Scientist: Which surface of the Rhodococcus chaperone GrpE does this nanobody cover?

The target sequence is: MSPQMRERIDELIAAADVAADGPERAAATARLADLGVERLAVAPGTRFDPSRHRAVAVTPAAAPAEENLVVAMIRPGWCHEGQILRYVEVRVQVPPAQCPTPGAS

The starting nanobody is: QVKLQESGGGLVQPGESLTLSCAVSVRILSIFFMGWYRQAPGKQREMVASINSSGITYYLDSVKGRFTVSRDNTKNTVKLQMNSLKPEDTAIYYCNALSYSGGHVDDYWGQGTQVTVSS

The predicted pose of the binder on its target:
Amino acid sequence: MSPQMRERIDELIAAADVAADGPERAAATARLADLGVERLAVAPGTRFDPSRHRAVAVTPAAAPAEENLVVAMIRPGWCHEGQILRYVEVRVQVPPAQCPTPGAS
Amino acid sequence: QVKLQESGGGLVQPGESLTLSCAVSVRILSIFFMGWYRQAPGKQREMVASINSSGITYYLDSVKGRFTVSRDNTKNTVKLQMNSLKPEDTAIYYCNALSYSGGHVDDYWGQGTQVTVSS
């Protein structure tokens, strides 16, 4: 991927991230698709998959069965020619903090 | 400070094995994911293998069956056993740990260790 192509892709991703409404986001997404850049997404309740997702926020799980489930997508991911340009950024349910809080040592 | 230190990289022939190790400087009881990423020249960094606090493992499809990730919570270490290495596995391998505090995720990375599989 040329530096100019990468810069154009980054501009379109930024435009999609800040889009004011659905049509504006769809337009940026369509331009990315024309460049071979595919949108990656995840629905709430899907199991966290670190091969496609990156945890950027957490919520304590109400029960063990809800641990490692995605609560929400924060930002979509993007993929080009089998390589992830950005992992899907997600909020993930984690075990409640019942153990001593780890400190710097 | 949290520090991650990788070891075990090197130059090997196709079909050989390596074990990568990563030591974490603090207790890992609040770390909910640990794992390994790799980055080859000209490519994006990609997840290779990870393990959560309950011992559930995740693997990149191309390494499944050849690589095994394991975690020793009492020794603050994560290891990656890499068997049947191929030239395509050549990359810098990074240790990663995710922890949380107050809803905020703390993301820790090692400096990386080079793995080179000759062609």

Colleague: It covers strands bearing Arg54, Val58 and Val94, and loops around Pro50 and Tyr87. Numbering is sequential along each chain, not by an antibody scheme. All structures and binding changes here are computed, not measured.

Scientist: The starting nanobody is our working design for the first round. Which way do Leu29→Phe and Tyr100→Asp shift affinity?

Colleague: Downward; predicted affinity drops sharply. Binder Leu29 has no steady contact, but Tyr100, in CDR3, lies against target Val58 and Val94 and hydrogen-bonds to the Pro95 backbone. The variant has no reliable pose. A short, charged aspartate plausibly suits those valines poorly, though either mutation could be responsible.

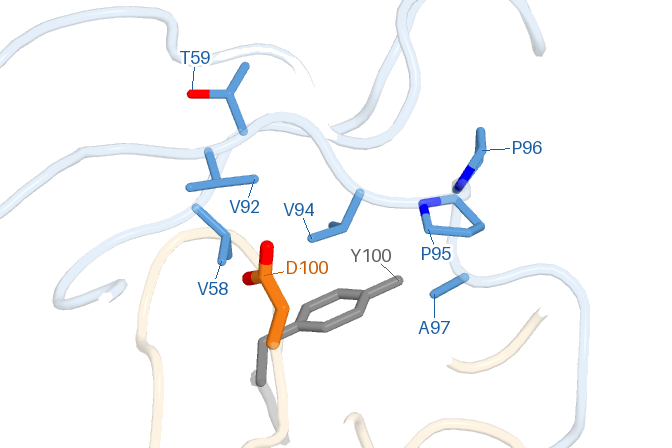
Tyr100→Asp near target Val58, Val94 and Pro95, with the old side chain gray, the new one orange and target residues blue. These views use one predicted model apiece and draw its polar contacts as dashes; the discussion ignores those that don't recur across predictions.

Scientist: For Tyr100→Leu alone, which way does binding move?

Colleague: Downward: modelled binding deteriorates. Leucine trades the tyrosine's contacts for target Gln98, the pose shifts, and binder Phe32 loses target Ala55. Hydrophobicity alone seems unable to replace the ring's reach and its hydroxyl.

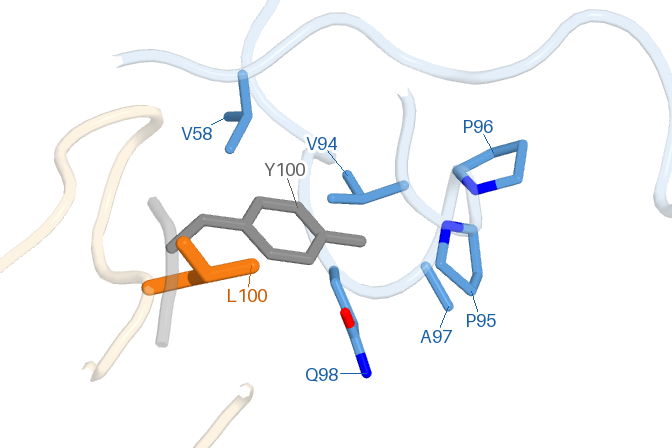
Tyr100→Leu with target Val58, Val94, Pro95 and Gln98.

Scientist: Could Tyr58→Phe give the binder a tighter hold?

Colleague: No, the predicted hold stays similar. This CDR2 ring still rests on target Pro50 and adds Asp49, while binder Ser50 settles against that proline. The hydroxyl looks dispensable, but the working design keeps tyrosine.

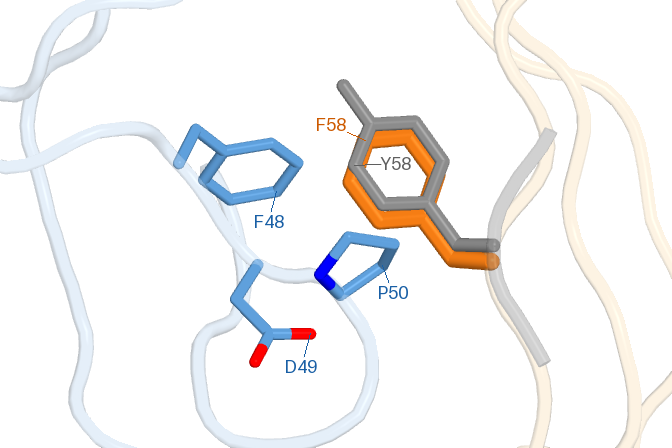
Tyr58→Phe beside target Phe48, Asp49 and Pro50.

Scientist: Evaluate Leu29→Phe with Ser50→Lys: better, worse or equivalent?

Colleague: A far worse binder, by prediction. Ser50, in CDR2, only grazes target Pro50, and the variant cannot be placed with confidence. A long, charged lysine may crowd that spot, but Leu29→Phe could also be at fault.

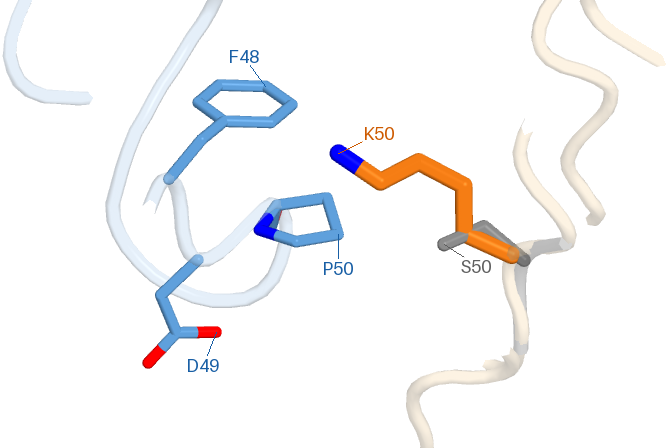
Ser50→Lys overlaid on the earlier pose, near target Phe48, Asp49 and Pro50.

Scientist: Would Gly103→Ser make the binder better?

Colleague: Probably, yes; computed binding improves, and Ser103 joins the working design. Both residues make the same backbone-to-backbone hydrogen bond with target Val58, so contacts don't explain the gain. Serine, being less flexible, may steady CDR3 against that strand.

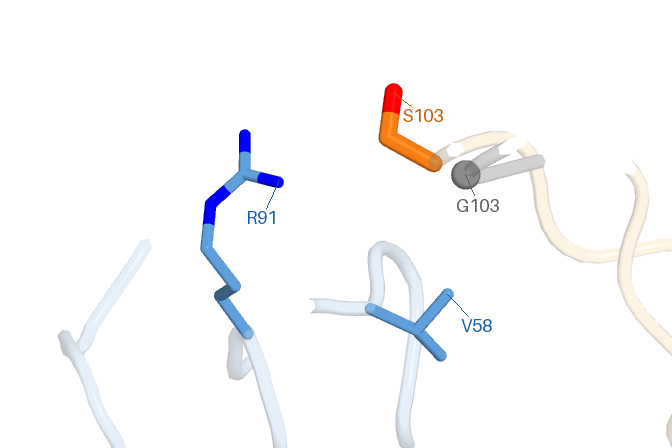
Gly103→Ser with target Val58 and Arg91.

Scientist: Should Asn52→Thr with Tyr58→Phe go into affinity maturation?

Colleague: Optional; predicted binding seems unaffected, and neither is kept. Binder position 52 loses its hydrogen bond to target Asn68, while Phe58 adds target Asp49. Elsewhere, binder Phe32 trades target Val58 for Phe48 and Val92, binder Leu98 gains packing, and Phe33 and Ser103 give up contacts. The gains and losses may cancel.

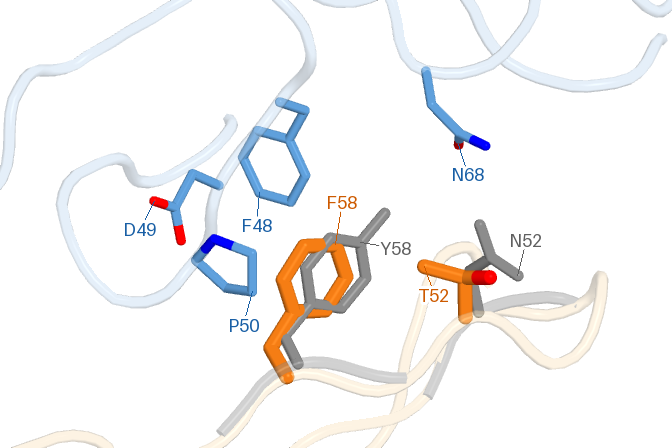
Asn52→Thr and Tyr58→Phe with target Asp49, Pro50 and Asn68.

Scientist: Predict how Arg27→Met shifts affinity.

Colleague: Downward; affinity is expected to fall steeply, and no dependable pose emerges. Binder Arg27, in CDR1, has no lasting contact with the target, so the interface offers no explanation.

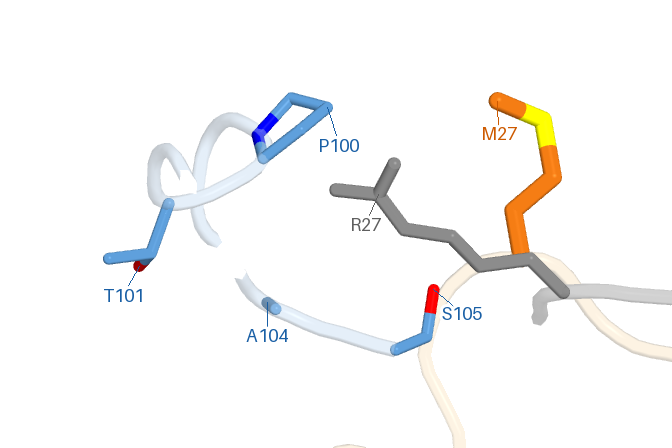
Arg27→Met overlaid on the earlier pose, with target Pro100, Thr101, Ala104 and Ser105.

Scientist: For the Tyr58→Arg variant, what is the direction of any change?

Colleague: Downward: computed binding deteriorates greatly. Arginine keeps target Pro50 and even forms a salt bridge with Asp49. However, binder Phe33 loses target Phe48, and framework Lys43 and Gln44 let go of target Gln83. The new charge pair apparently cannot repay losses elsewhere.

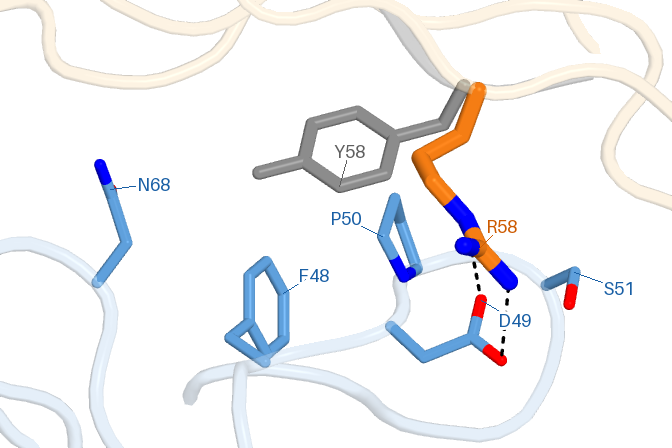
Tyr58→Arg beside target Phe48, Asp49 and Pro50.

Scientist: Could Arg27→His with Phe33→Lys tighten the hold?

Colleague: No, the predicted hold is much looser, with no trustworthy pose. Binder Phe33, in CDR1, normally sits against target Phe48 and Pro50, a nonpolar patch unlikely to welcome lysine. Position 27 can matter on its own, though, so the blame is uncertain.

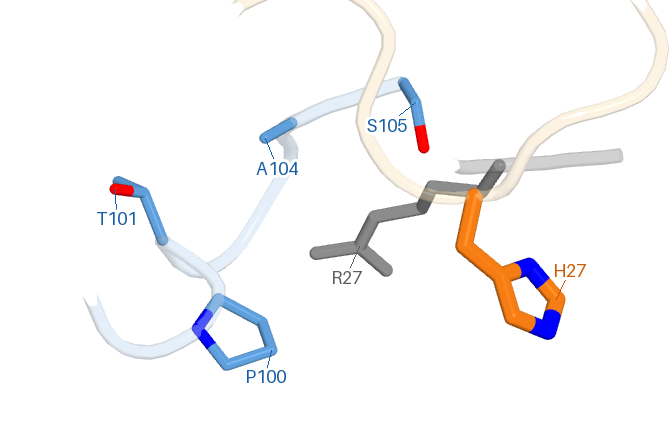
Arg27→His overlaid on the earlier pose, with target Pro100, Thr101, Ala104 and Ser105.

Scientist: How does Ser54→His with Tyr58→Leu rate: better, worse or equivalent?

Colleague: Far worse in the model. Where serine only brushes target Glu67, histidine packs against it and hydrogen-bonds to it, and leucine touches target Asp49 and Pro50. Yet framework Gln44 loses target Gln83 and Leu85, and binder Met47 loses its backbone hydrogen bond to target Tyr87. As with Tyr58→Arg, gains around CDR2 seem to come at the framework's expense.

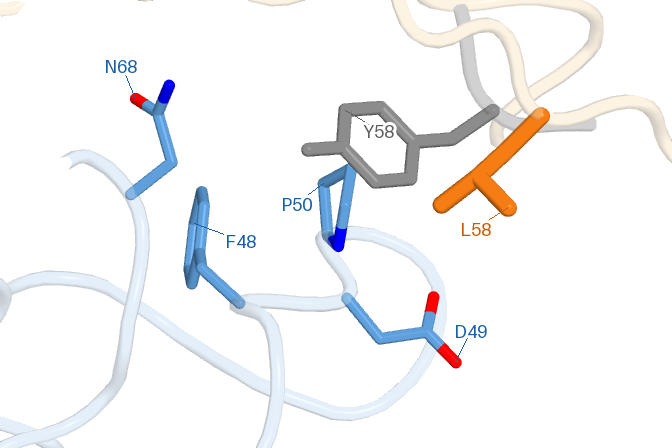
Tyr58→Leu with target Asp49, Pro50 and Asn68.

Scientist: Would Tyr58→Trp improve the binder?

Colleague: Probably not; predicted binding looks unchanged, so tyrosine stays. Tryptophan covers target Pro50 as tyrosine and phenylalanine do, which suggests that an aromatic face against the proline ring is what counts.

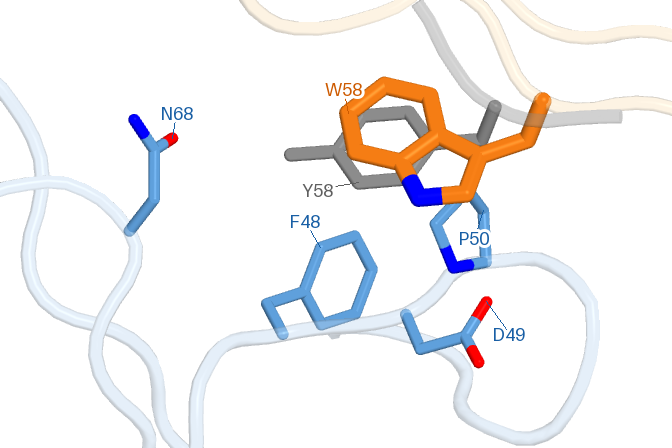
Tyr58→Trp beside target Phe48, Asp49 and Pro50.

Scientist: Should Phe33→Tyr with Asp107→Asn be carried forward?

Colleague: No; the pair seems to undermine modelled binding. The nanobody sits differently, with Tyr33 on target Asn68 instead of Phe48 and Pro50. Binder Asp107, salt-bridged to target Arg54 at the start, only skims it in the working design, and Asn107 skims target Pro50 instead. Either the added hydroxyl or the lost charge could drive the move.

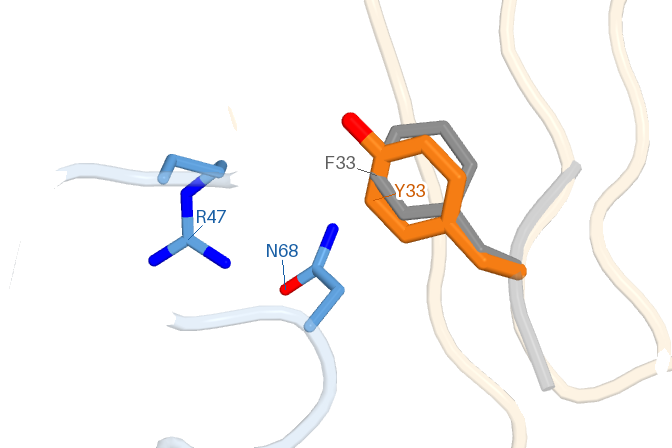
Phe33→Tyr, with the old binder overlaid on the new pose, near target Arg47 and Asn68.

Scientist: In which direction does Phe32→Asn move affinity?

Colleague: Downward; a large drop is predicted. Binder Phe32 nestles among target Ala55, Val58 and Val94, whereas asparagine hardly reaches Asn68 and Pro95 in an altered pose. That CDR1 ring probably acts as a hydrophobic anchor, which a small amide cannot replace.

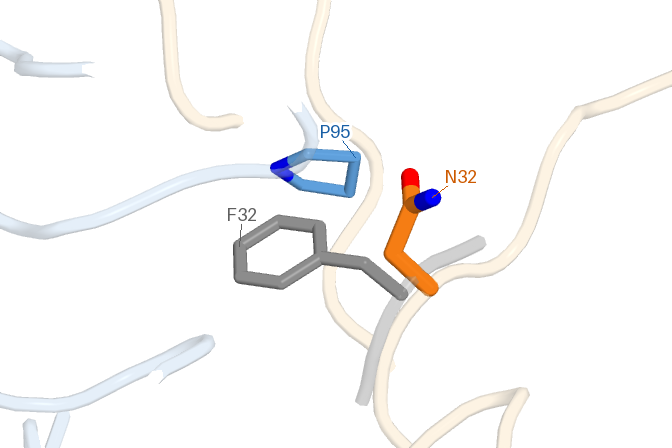
Phe32→Asn, with the old binder overlaid on the new pose, near target Pro95.

Scientist: For Tyr100→Gly with Asp107→Asn, which way does binding go?

Colleague: Downward: computed binding deteriorates severely, leaving no convincing pose. Glycine removes the ring that covers target Val58 and Val94, and asparagine removes the charge near target Arg54. This fits the earlier rounds at binder position 100, without separating the two mutations.

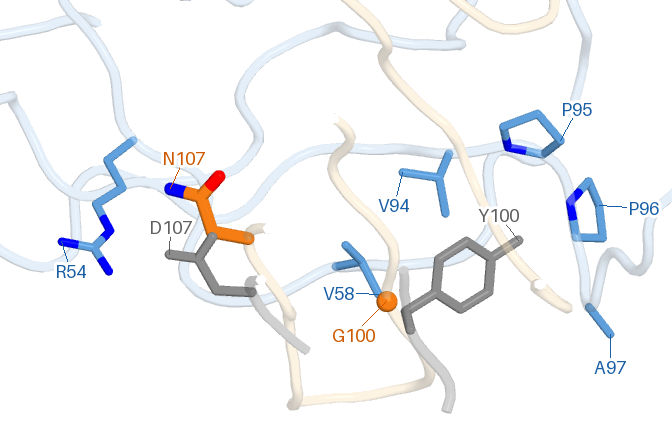
Tyr100→Gly and Asp107→Asn with target Arg54, Val58 and Val94.

Scientist: Could Arg27→Trp with Ser103→Phe give a tighter hold?

Colleague: Yes, a tighter hold is predicted, and both enter the working design. Phe103 keeps the backbone hydrogen bond to target Val58 and adds packing against Thr59 and Pro60. Trp27, like arginine, makes no steady contact. The new packing is a tempting explanation, but this round isolates neither mutation.

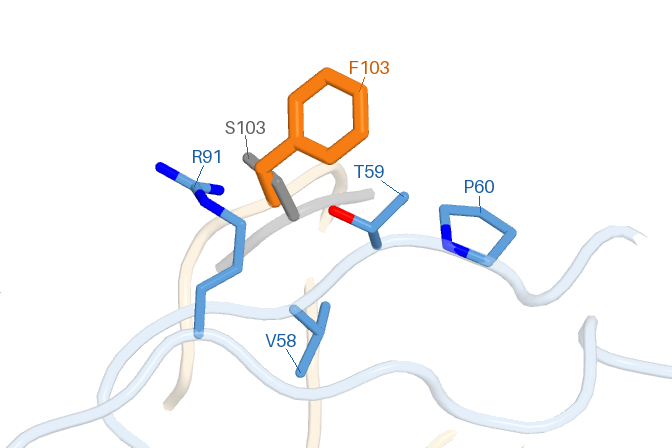
Ser103→Phe with target Val58, Thr59 and Pro60.

Scientist: Evaluate Phe103→Thr: better, worse or equivalent?

Colleague: Equivalent, by prediction, so Phe103 stays. Threonine keeps the backbone bond to target Val58 but loses Thr59 and Pro60. The ring's packing therefore looks unnecessary, and Trp27 may contribute to the previous gain in a way the contacts don't show.

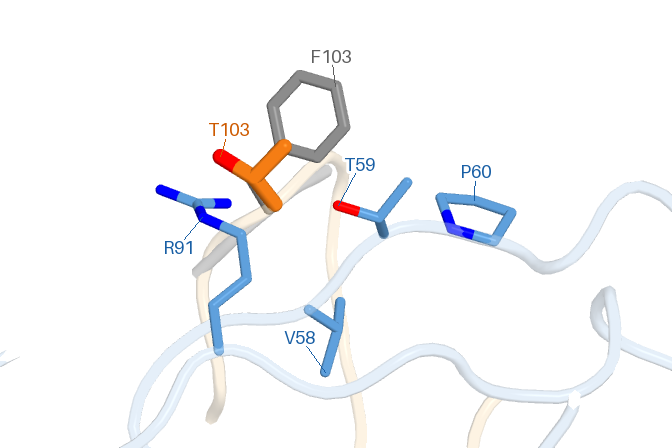
Phe103→Thr with target Val58, Thr59 and Pro60.

Scientist: Which design is best overall?

Colleague: The one carrying Arg27→Trp and Gly103→Phe. It is predicted to bind far better than the start, with a confidently modelled interface.

Its sequence is: QVKLQESGGGLVQPGESLTLSCAVSVWILSIFFMGWYRQAPGKQREMVASINSSGITYYLDSVKGRFTVSRDNTKNTVKLQMNSLKPEDTAIYYCNALSYSGFHVDDYWGQGTQVTVSS

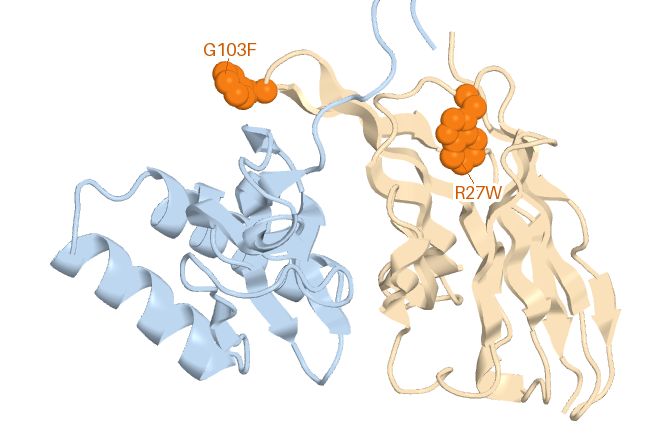
The whole final complex, with the target pale blue, the binder pale orange, and the changed side chains Trp27 and Phe103 as orange spheres.

Scientist: So what does this target want from a binder?

Colleague: The predictions favor aromatic rings on two nonpolar patches. Binder Phe32 and Tyr100 cover target Val58 and Val94, with the tyrosine also hydrogen-bonding to nearby backbone. Binder Phe33 and position 58 cover the target's Pro50 loop, and tyrosine, phenylalanine or tryptophan all serve at 58.

Binder position 103 pairs with the backbone of target Val58. Serine is favored over glycine there, and alongside Trp27, threonine does about as well as phenylalanine. The best model also has binder Asp107 salt-bridged to target Arg54, and framework Lys43, Gln44 and Met47 along the target stretch from Gln83 to Tyr87.

The predictions disfavor removing those anchoring rings, or adding CDR2 contacts at the cost of framework ones. They also caution against treating residues without contacts as free to change: methionine at binder position 27 is strongly disfavored, although tryptophan there belongs to the best design.